Mutations in a minibinder against a Saccharopolyspora protein

The target is a nucleotidyltransferase domain-containing protein from Saccharopolyspora.

Target sequence: MSLIGSLGAGTADEHSDIDLAWVVPDGTVAQCVERLPGLLGSVAEVASVRSSPEFQRSTVRRLIFARFRGVPLFWRLDLAIWAASRAFDETADVDNPDARGTEWSLPESAAMNAIGACKSVLRGQFENADGLLSRGFQRIGAPDPGGDWHDRFAELVRAVAERDPGLTELSREIVGLAAELR

Starting binder sequence: MVKLMLRFFYKLIKTKDGRRFESEIGGVGLVAIAEGDTVTLIDVNTGERKTYTVEEFEEFLKELEAQ

Computed backbone of the complex, before any changes:
């Protein structure tokens, strides 16, 4: 039995993100980011590719988040792209206004809170789930109905889709995720 | 998901644009490193490692997918 075969069949925490670092020649970071959707799509159908605002315009580092269709919403690829001269230098472009891009959408951030709340429920961490739901409502300025986590969850997801129609498909997937928890 | 990420790793190697790729697959303790024409897989928990040529890694992926 191969090492990978054994580990791949193991008890990997189904809630863990996958971290990947891609070190590229200096001056090619933006080009590599542009090629990413095609590269990701060659291995699986891509649901979304998002670039962290902190480094979105950086020439030396990027932080990219990808999700795939047909894969549980809990699974996210966290991809760091580094210019070779700055590889793994966590200080690179920190607090650099020239590297900053467009901030996260507040409804999208709230959708992430909803996914996280489901993840917390699966782990039996109900206090954490409550906090994530509360934060989500706060982010989009929507009334939190309180009470049962199912009702709060359903209302948060509805409010997200109402505020950002571009998130309607994601919202539907999130609702489906919660239905499987019952 | 491990299989998916290793396939992606292989695709990155084939582009020839990168110099080095490192991955840690959370919860499993697996690290993958690709540099030049080799791929090294490391079990962080035991320190066990195995190095493949790109061609051997492709064959490994085919075997892994065949279950």
């Amino acid at each position: 039995m191969s090492l990978i075969g054994s580990l791949g069949a193991g008890t990997a925490d189904e809630h863990s993100d996958i971290d990947l670092a891609w070190v590229v020649p200096d001056g090619t970071v933006a080009q590599c980011v542009e090629r990413l959707p095609g590269l990701l799509g060659s291995v699986a159908e891509v649901a979304s590719v998002r670039s962290s605002p902190e480094f979105q315009r950086s020439t030396v580092r990027r932080l990219i988040f990808a999700r795939f269709r047909g894969v549980p919403l809990f699974w996210r690829l966290d991809l760091a792209i580094w210019a070779a001269s700055r590889a793994f230098d966590e200080t690179a472009d920190v607090d650099n206004p020239d590297a900053r891009g467009t901030e996260w959408s507040l409804p999208e951030s709230a959708a992430m809170n909803a996914i996280g709340a489901c993840k917390s429920v699966l782990r039996g961490q109900f206090e954490n789930a409550d906090g994530l739901l509360s934060r989500g409502f706060q982010r989009i300025g929507a009334p939190d109905p309180g009470g049962d986590w199912h009702d709060r969850f359903a209302e948060l997801v509805r409010a997200v889709a109402e505020r950002d129609p571009g998130l309607t498909e994601l919202s539907r997937e999130i609702v489906g995720l919660a239905a499987e928890l019952r | 998901m491990v299989k998916l990420m290793l396939r992606f790793f292989y695709k990155l190697i084939k582009t020839k644009d990168g110099r080095r790729f490192e991955s840690e697959i959370g919860g499993v303790g697996l690290v993958a490193i690709a540099e030049g024409d080799t791929v090294t897989l490391i079990d962080v928990n035991t320190g066990e490692r195995k190095t493949y040529t790109v061609e051997e890694f492709e064959e490994f992926l085919k075997e892994l997918e065949a279950q």

All structures and binding effects described here are computed, not measured.

Q: How does M1Q, at the binder's N-terminus, affect recognition of the target?

A: Recognition is predicted to suffer. M1 rests against target I18, F68 and W75, whereas the glutamine design has no reliable pose. A polar amide probably suits this hydrophobic patch poorly, and M1 stays.

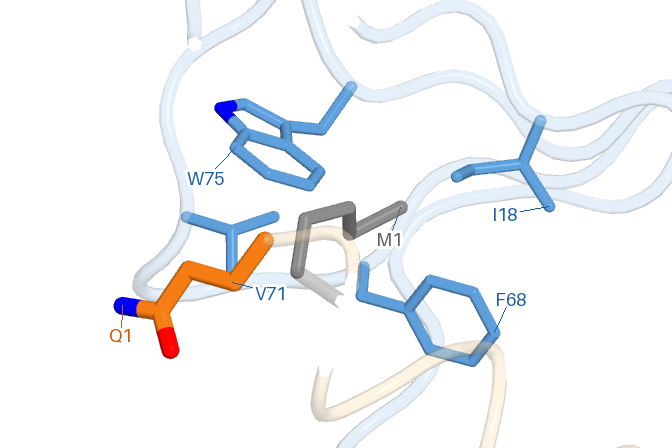
M1Q beside target I18, F68, V71 and W75, with the old side chain gray, the new one orange and target residues blue. The close-ups each come from a single predicted structure, whose polar contacts are dashed; the text counts only contacts that most of the models share.

Q: Does L6Q+S23T, in the first helix and first strand, hold onto the target as well as before?

A: No, it is expected to hold less well. L6 has no steady target contact, while S23 hydrogen-bonds to the backbone of target D19 and touches target L20. The new design cannot be placed confidently, and neither mutation can be blamed alone.

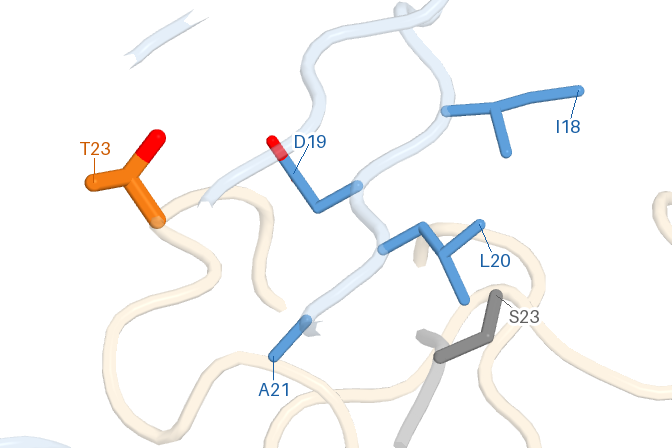
S23T laid onto the parent's pose, with target I18, D19, L20 and A21.

Q: What happens to binding with R20I, in the first strand?

A: It likely stays put. Isoleucine loses arginine's packing against target V23 but keeps the backbone hydrogen bond to it, although neighbouring binder R19 loses its own. The arginine side chain seems dispensable, but the parent sequence is unchanged.

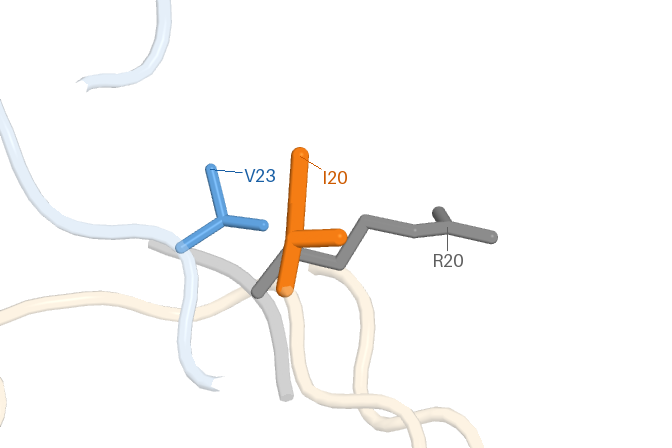
R20I beside target V23.

Q: Would F8V+E24R, in the first helix and first strand, be worth keeping?

A: Not especially; predicted binding barely changes. F8 reaches target L20, L36, L39, L40, V43 and L77, while the smaller valine reaches only L40 and V43. R24 keeps the backbone bond to target D19. Its positive charge might offset the lost packing, though no salt bridge appears.

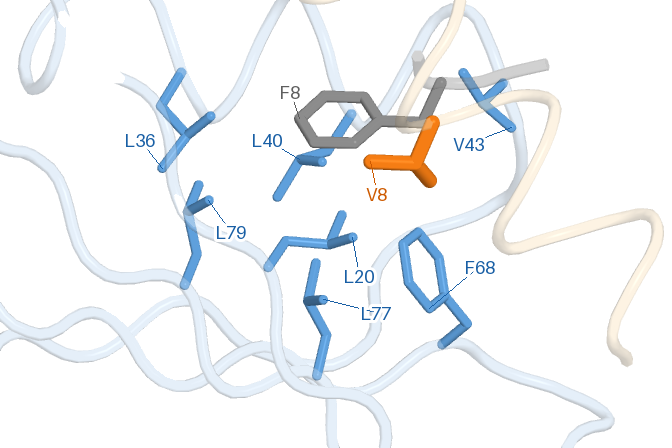
F8V among target L20, L36, L40, V43 and L77.

Q: So if I introduce L64I in the second helix, does binding go down?

A: Yes, it is predicted to drop, and the bound pose becomes uncertain. L64 has no steady contact with the target, so the contacts do not explain this result.

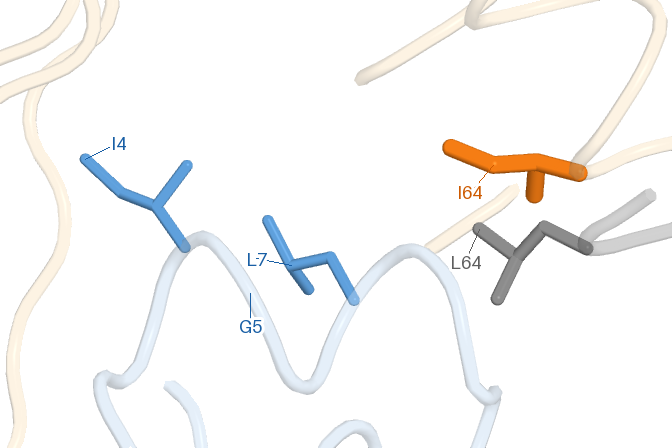
L64I with target I4, G5 and L7.

Q: How would you characterise the impact of L12V+L41E, in the first helix and third strand, on the bound state?

A: The modelled bound state is destabilised. In the parent, L12 meets target W22 and L41 meets target I4; afterwards no dependable pose emerges. Shortening one leucine or replacing the other with a charge could each disrupt hydrophobic packing.

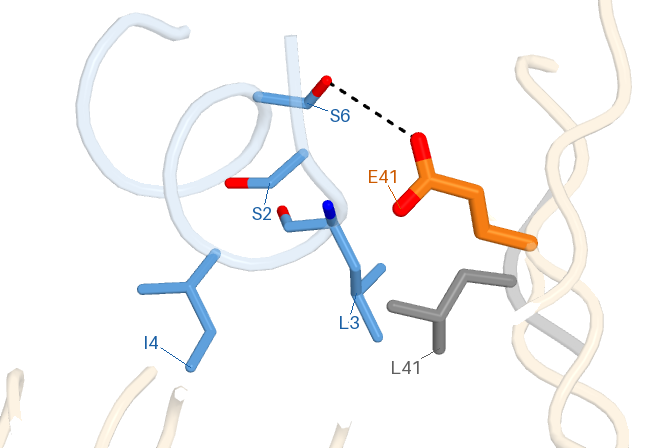
L41E with target S2, L3, I4 and S6.

Q: Could you help me understand how G18Y+R19M, where a loop enters the first strand, affects recognition?

A: Predicted recognition improves, and this design becomes the parent sequence. Y18, like the glycine, only grazes the target. M19 keeps the backbone bond to target V23 and adds packing against V23, V24 and P25, while binder D17 gains a backbone hydrogen bond to target W22. Methionine plausibly suits this nonpolar surface, but neither mutation is tested alone.

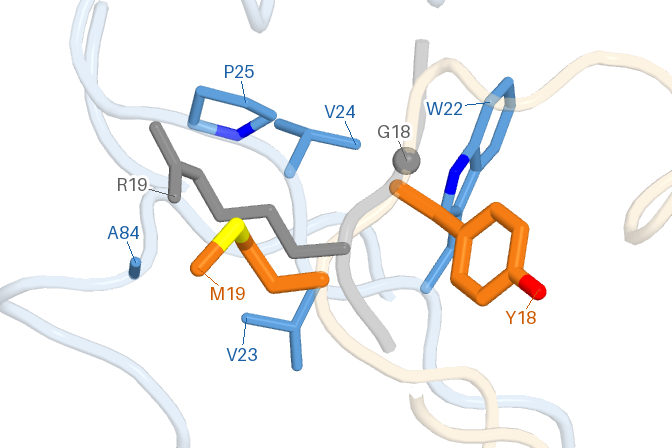
G18Y+R19M with target W22, V23, V24 and P25.

Q: Does M5I+E24N, in the first helix and first strand, hold on as well as the new parent?

A: No, its computed hold is weaker. Position 5 still touches target I18, and position 24 still bonds to the backbone of target D19. Elsewhere the helix gains some packing, while binder K11 loses target V43 and binder D17 loses its bond to target W22. These mixed shifts single out neither mutation.

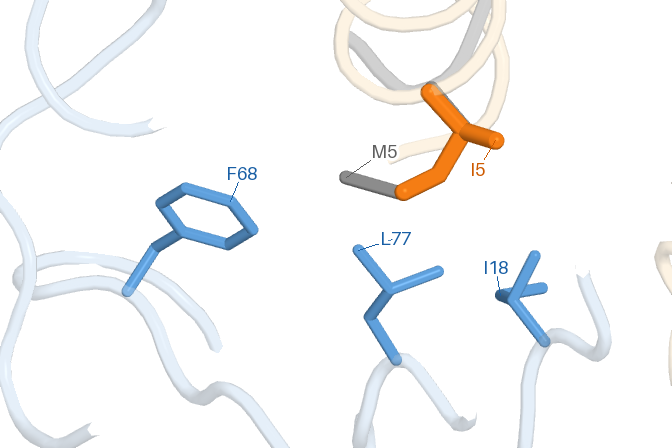
M5I with target I18, F68 and L77.

Q: What happens to binding with L41Q, in the third strand?

A: It likely goes down. L41 has no steady target contact in this parent. Glutamine touches target I4 and new bonds form to target S6, but binder S23 loses its bond to target D19. Leucine may help by supporting the binder's own sheet.

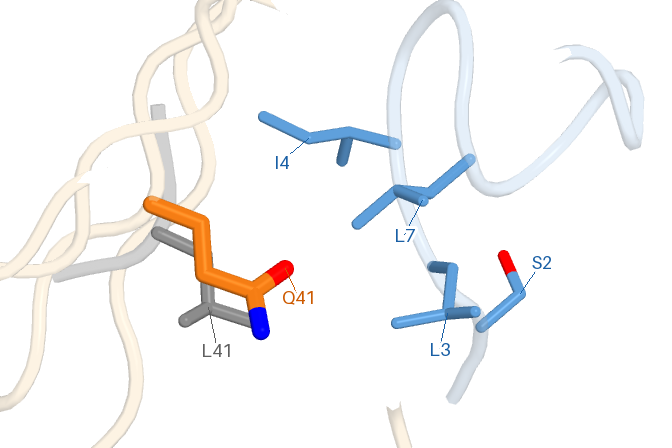
L41Q with target S2, L3, I4 and L7.

Q: If V2F+L4T were adopted in the first helix, would it be worth keeping?

A: No, predicted binding declines. V2 and L4 only brush the target in this parent, whereas F2 lies against target L7 and T4 against target W75. The added contacts do not explain the decline, though threonine generally favors helices less than leucine does.

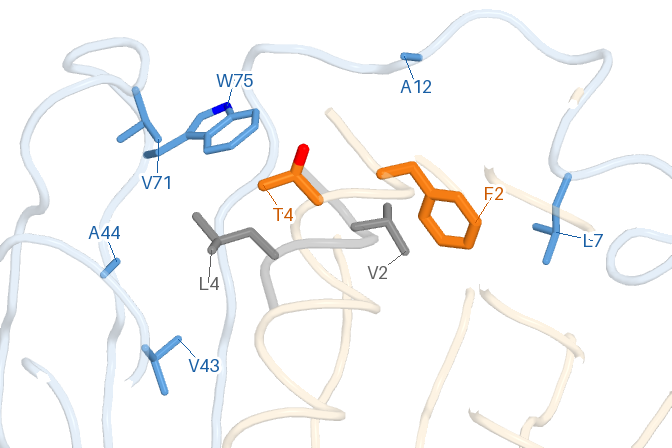
V2F+L4T with target L7, A12, V43 and W75.

Q: If I introduce E22L in the first strand, does binding go down?

A: Yes, it is predicted to drop sharply. E22 pairs its backbone with target A21, and the leucine design finds no convincing pose. Leucine could in principle make the same bond, so that contact alone cannot explain the loss.

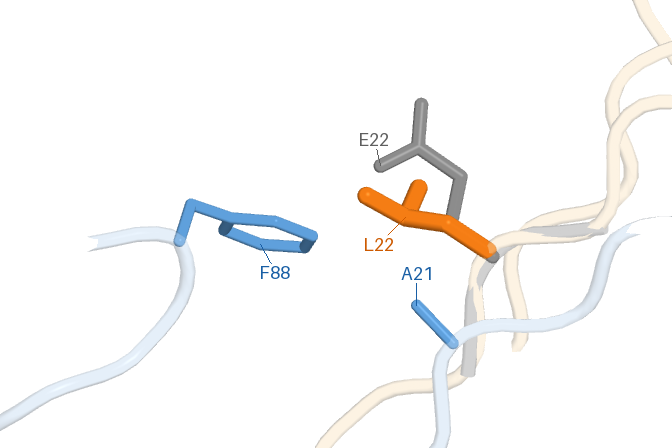
E22L with target A21 and F88.

Q: What does D17P, in the loop after the first helix, do to the bound state?

A: It is predicted to destabilise it. Binder D17 makes a salt bridge with target R35 and a backbone hydrogen bond to target W22. Proline, lacking both a charge and a backbone NH, instead sits against target P25, T28 and C32. That packing and new backbone bonds elsewhere apparently fail to compensate.

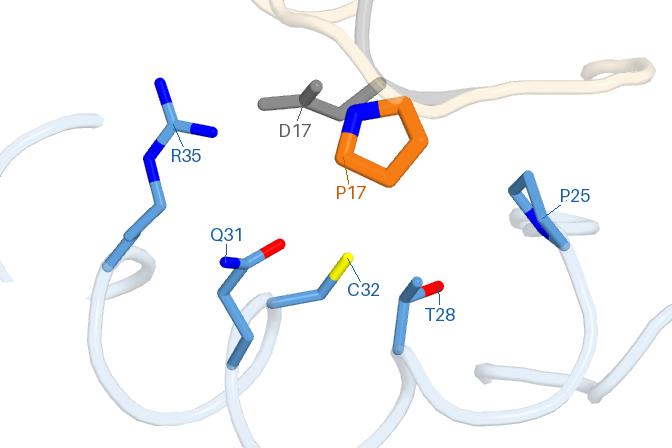
D17P with target P25, T28, C32 and R35.

Q: I wonder how S23L, in the first strand, affects recognition?

A: Recognition is expected to improve, and S23L joins the parent sequence. Serine's hydrogen bond to the backbone of target D19 gives way to packing against target L20, and binder L12 regains target W22. A larger nonpolar side chain seems worth more here than the polar bond.

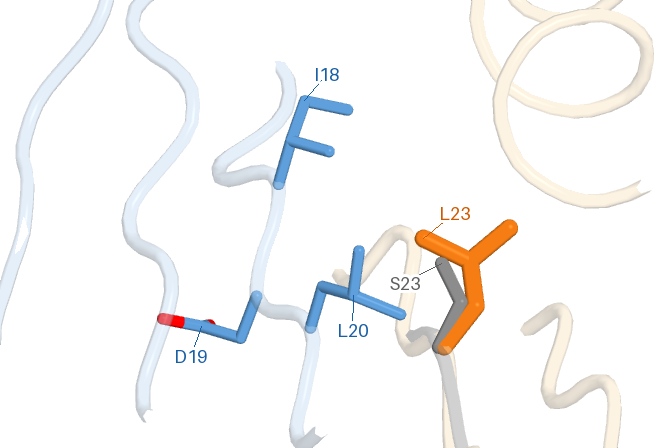
S23L with target I18, D19 and L20.

Q: Does the E48D design, altered in the fourth strand, still hold on as well?

A: Yes, about as well in the prediction, and the parent stays. E48 only skims target S2, L3 and I4, so little seems lost when the shorter aspartate makes no lasting contact.

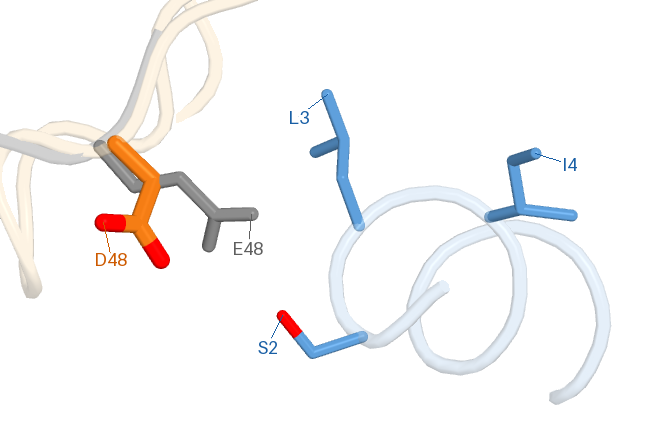
E48D with target S2, L3 and I4.

Q: What happens to binding with D17S+L41P, in the loop after the first helix and in the third strand?

A: It likely falls a long way. Serine loses the salt bridge to target R35 and the bond to target W22. Proline gains contact with target L3 and I4 but may distort its own strand. Either mutation could contribute.

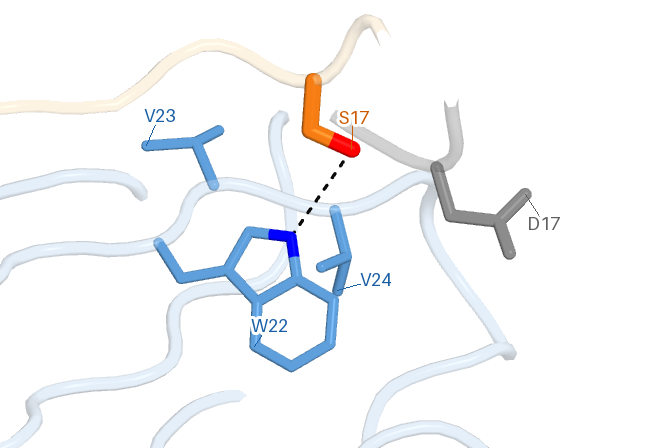
D17S with target W22, V23 and V24, the parent binder laid onto the new pose.

Q: Would F21I, in the first strand, be worth adopting?

A: Yes, predicted binding improves, and it enters the parent sequence. Both side chains contact target L20 and W22, but binder F8 now also reaches target L36 and L79, and binder M1 reaches target I18. The smaller, strand-favoring isoleucine may let the helix settle more closely.

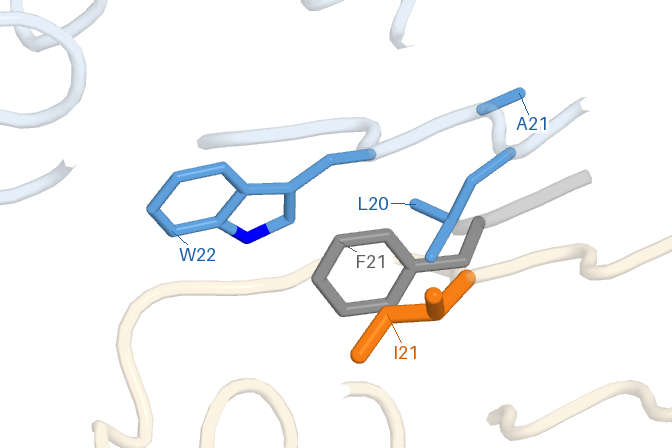
F21I with target L20, A21 and W22.

Q: So if I introduce V28A in the loop after the first strand, does binding go down?

A: No, it is computed to hold steady. V28 has no stable target contact; alanine touches target A12, while binder I21 loses target W22. The exchange appears even, and V28 stays.

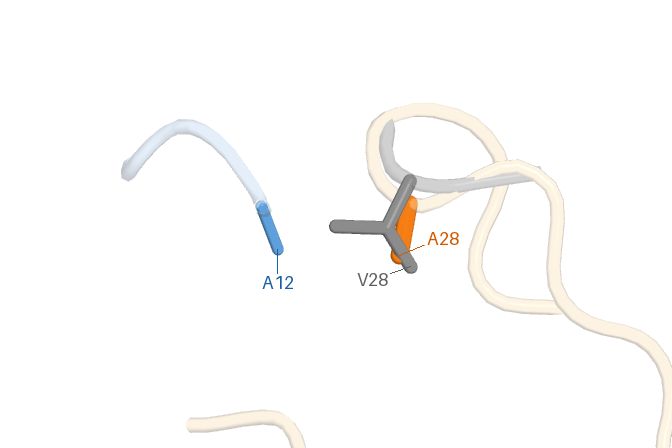
V28A with target A12, the parent binder laid onto the new pose.

Q: How would you characterise the impact of E24V, in the first strand, on the bound state?

A: Its predicted stability is essentially unaltered, so E24 stays. Valine removes a negative charge close to target D19 and keeps the backbone bond to it, suggesting that the repulsion costs little.

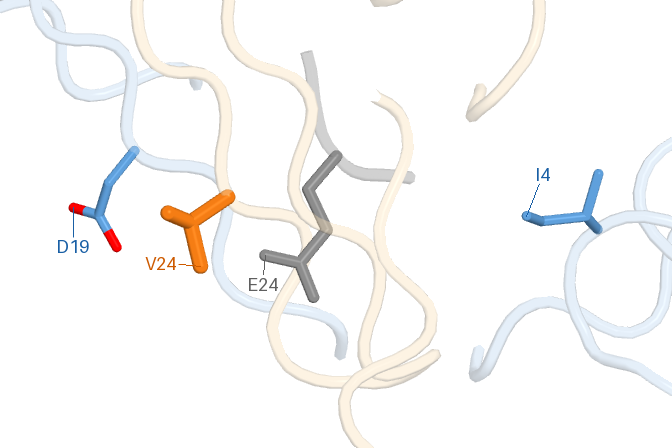
E24V with target I4 and D19.

The best design carries G18Y+R19M+F21I+S23L and is predicted to bind far better than the start, with a confidently modelled interface.

Final sequence: MVKLMLRFFYKLIKTKDYMRIELEIGGVGLVAIAEGDTVTLIDVNTGERKTYTVEEFEEFLKELEAQ

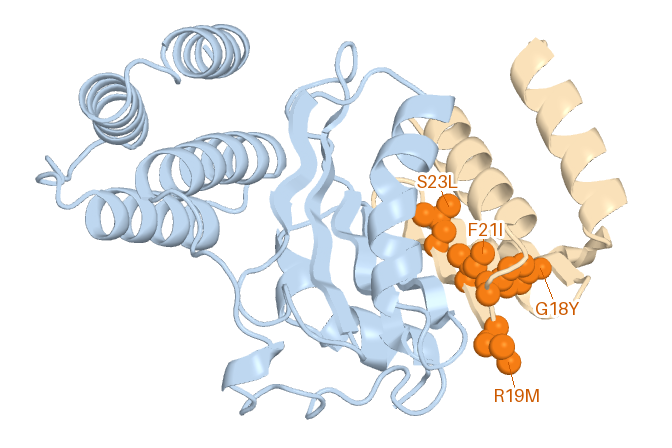
The final complex, with the target pale blue, the binder pale orange and the side chains that differ from the start as orange spheres.

The predictions favor a binder strand that pairs its backbone with target D19, A21 and V23 and carries nonpolar side chains: M19 (introduced with Y18) against target V23 to P25, I21 against target L20 and W22, and L23 against target L20. Binder positions 20 and 24 tolerate other side chains while keeping their backbone bonds.

Alongside that strand, hydrophobic binder residues M1, L4, M5, F8 and L12 cover the surface around target I18, L20, V43, F68 and W75, although valine at position 8 is tolerated together with E24R. In the connecting loop, the predictions favor aspartate at binder position 17, facing target R35.

They disfavor glutamine at binder positions 1 and 41, proline at 17, isoleucine at 64 and especially leucine at 22. Extra contacts at the edge of the site do not by themselves improve predicted binding.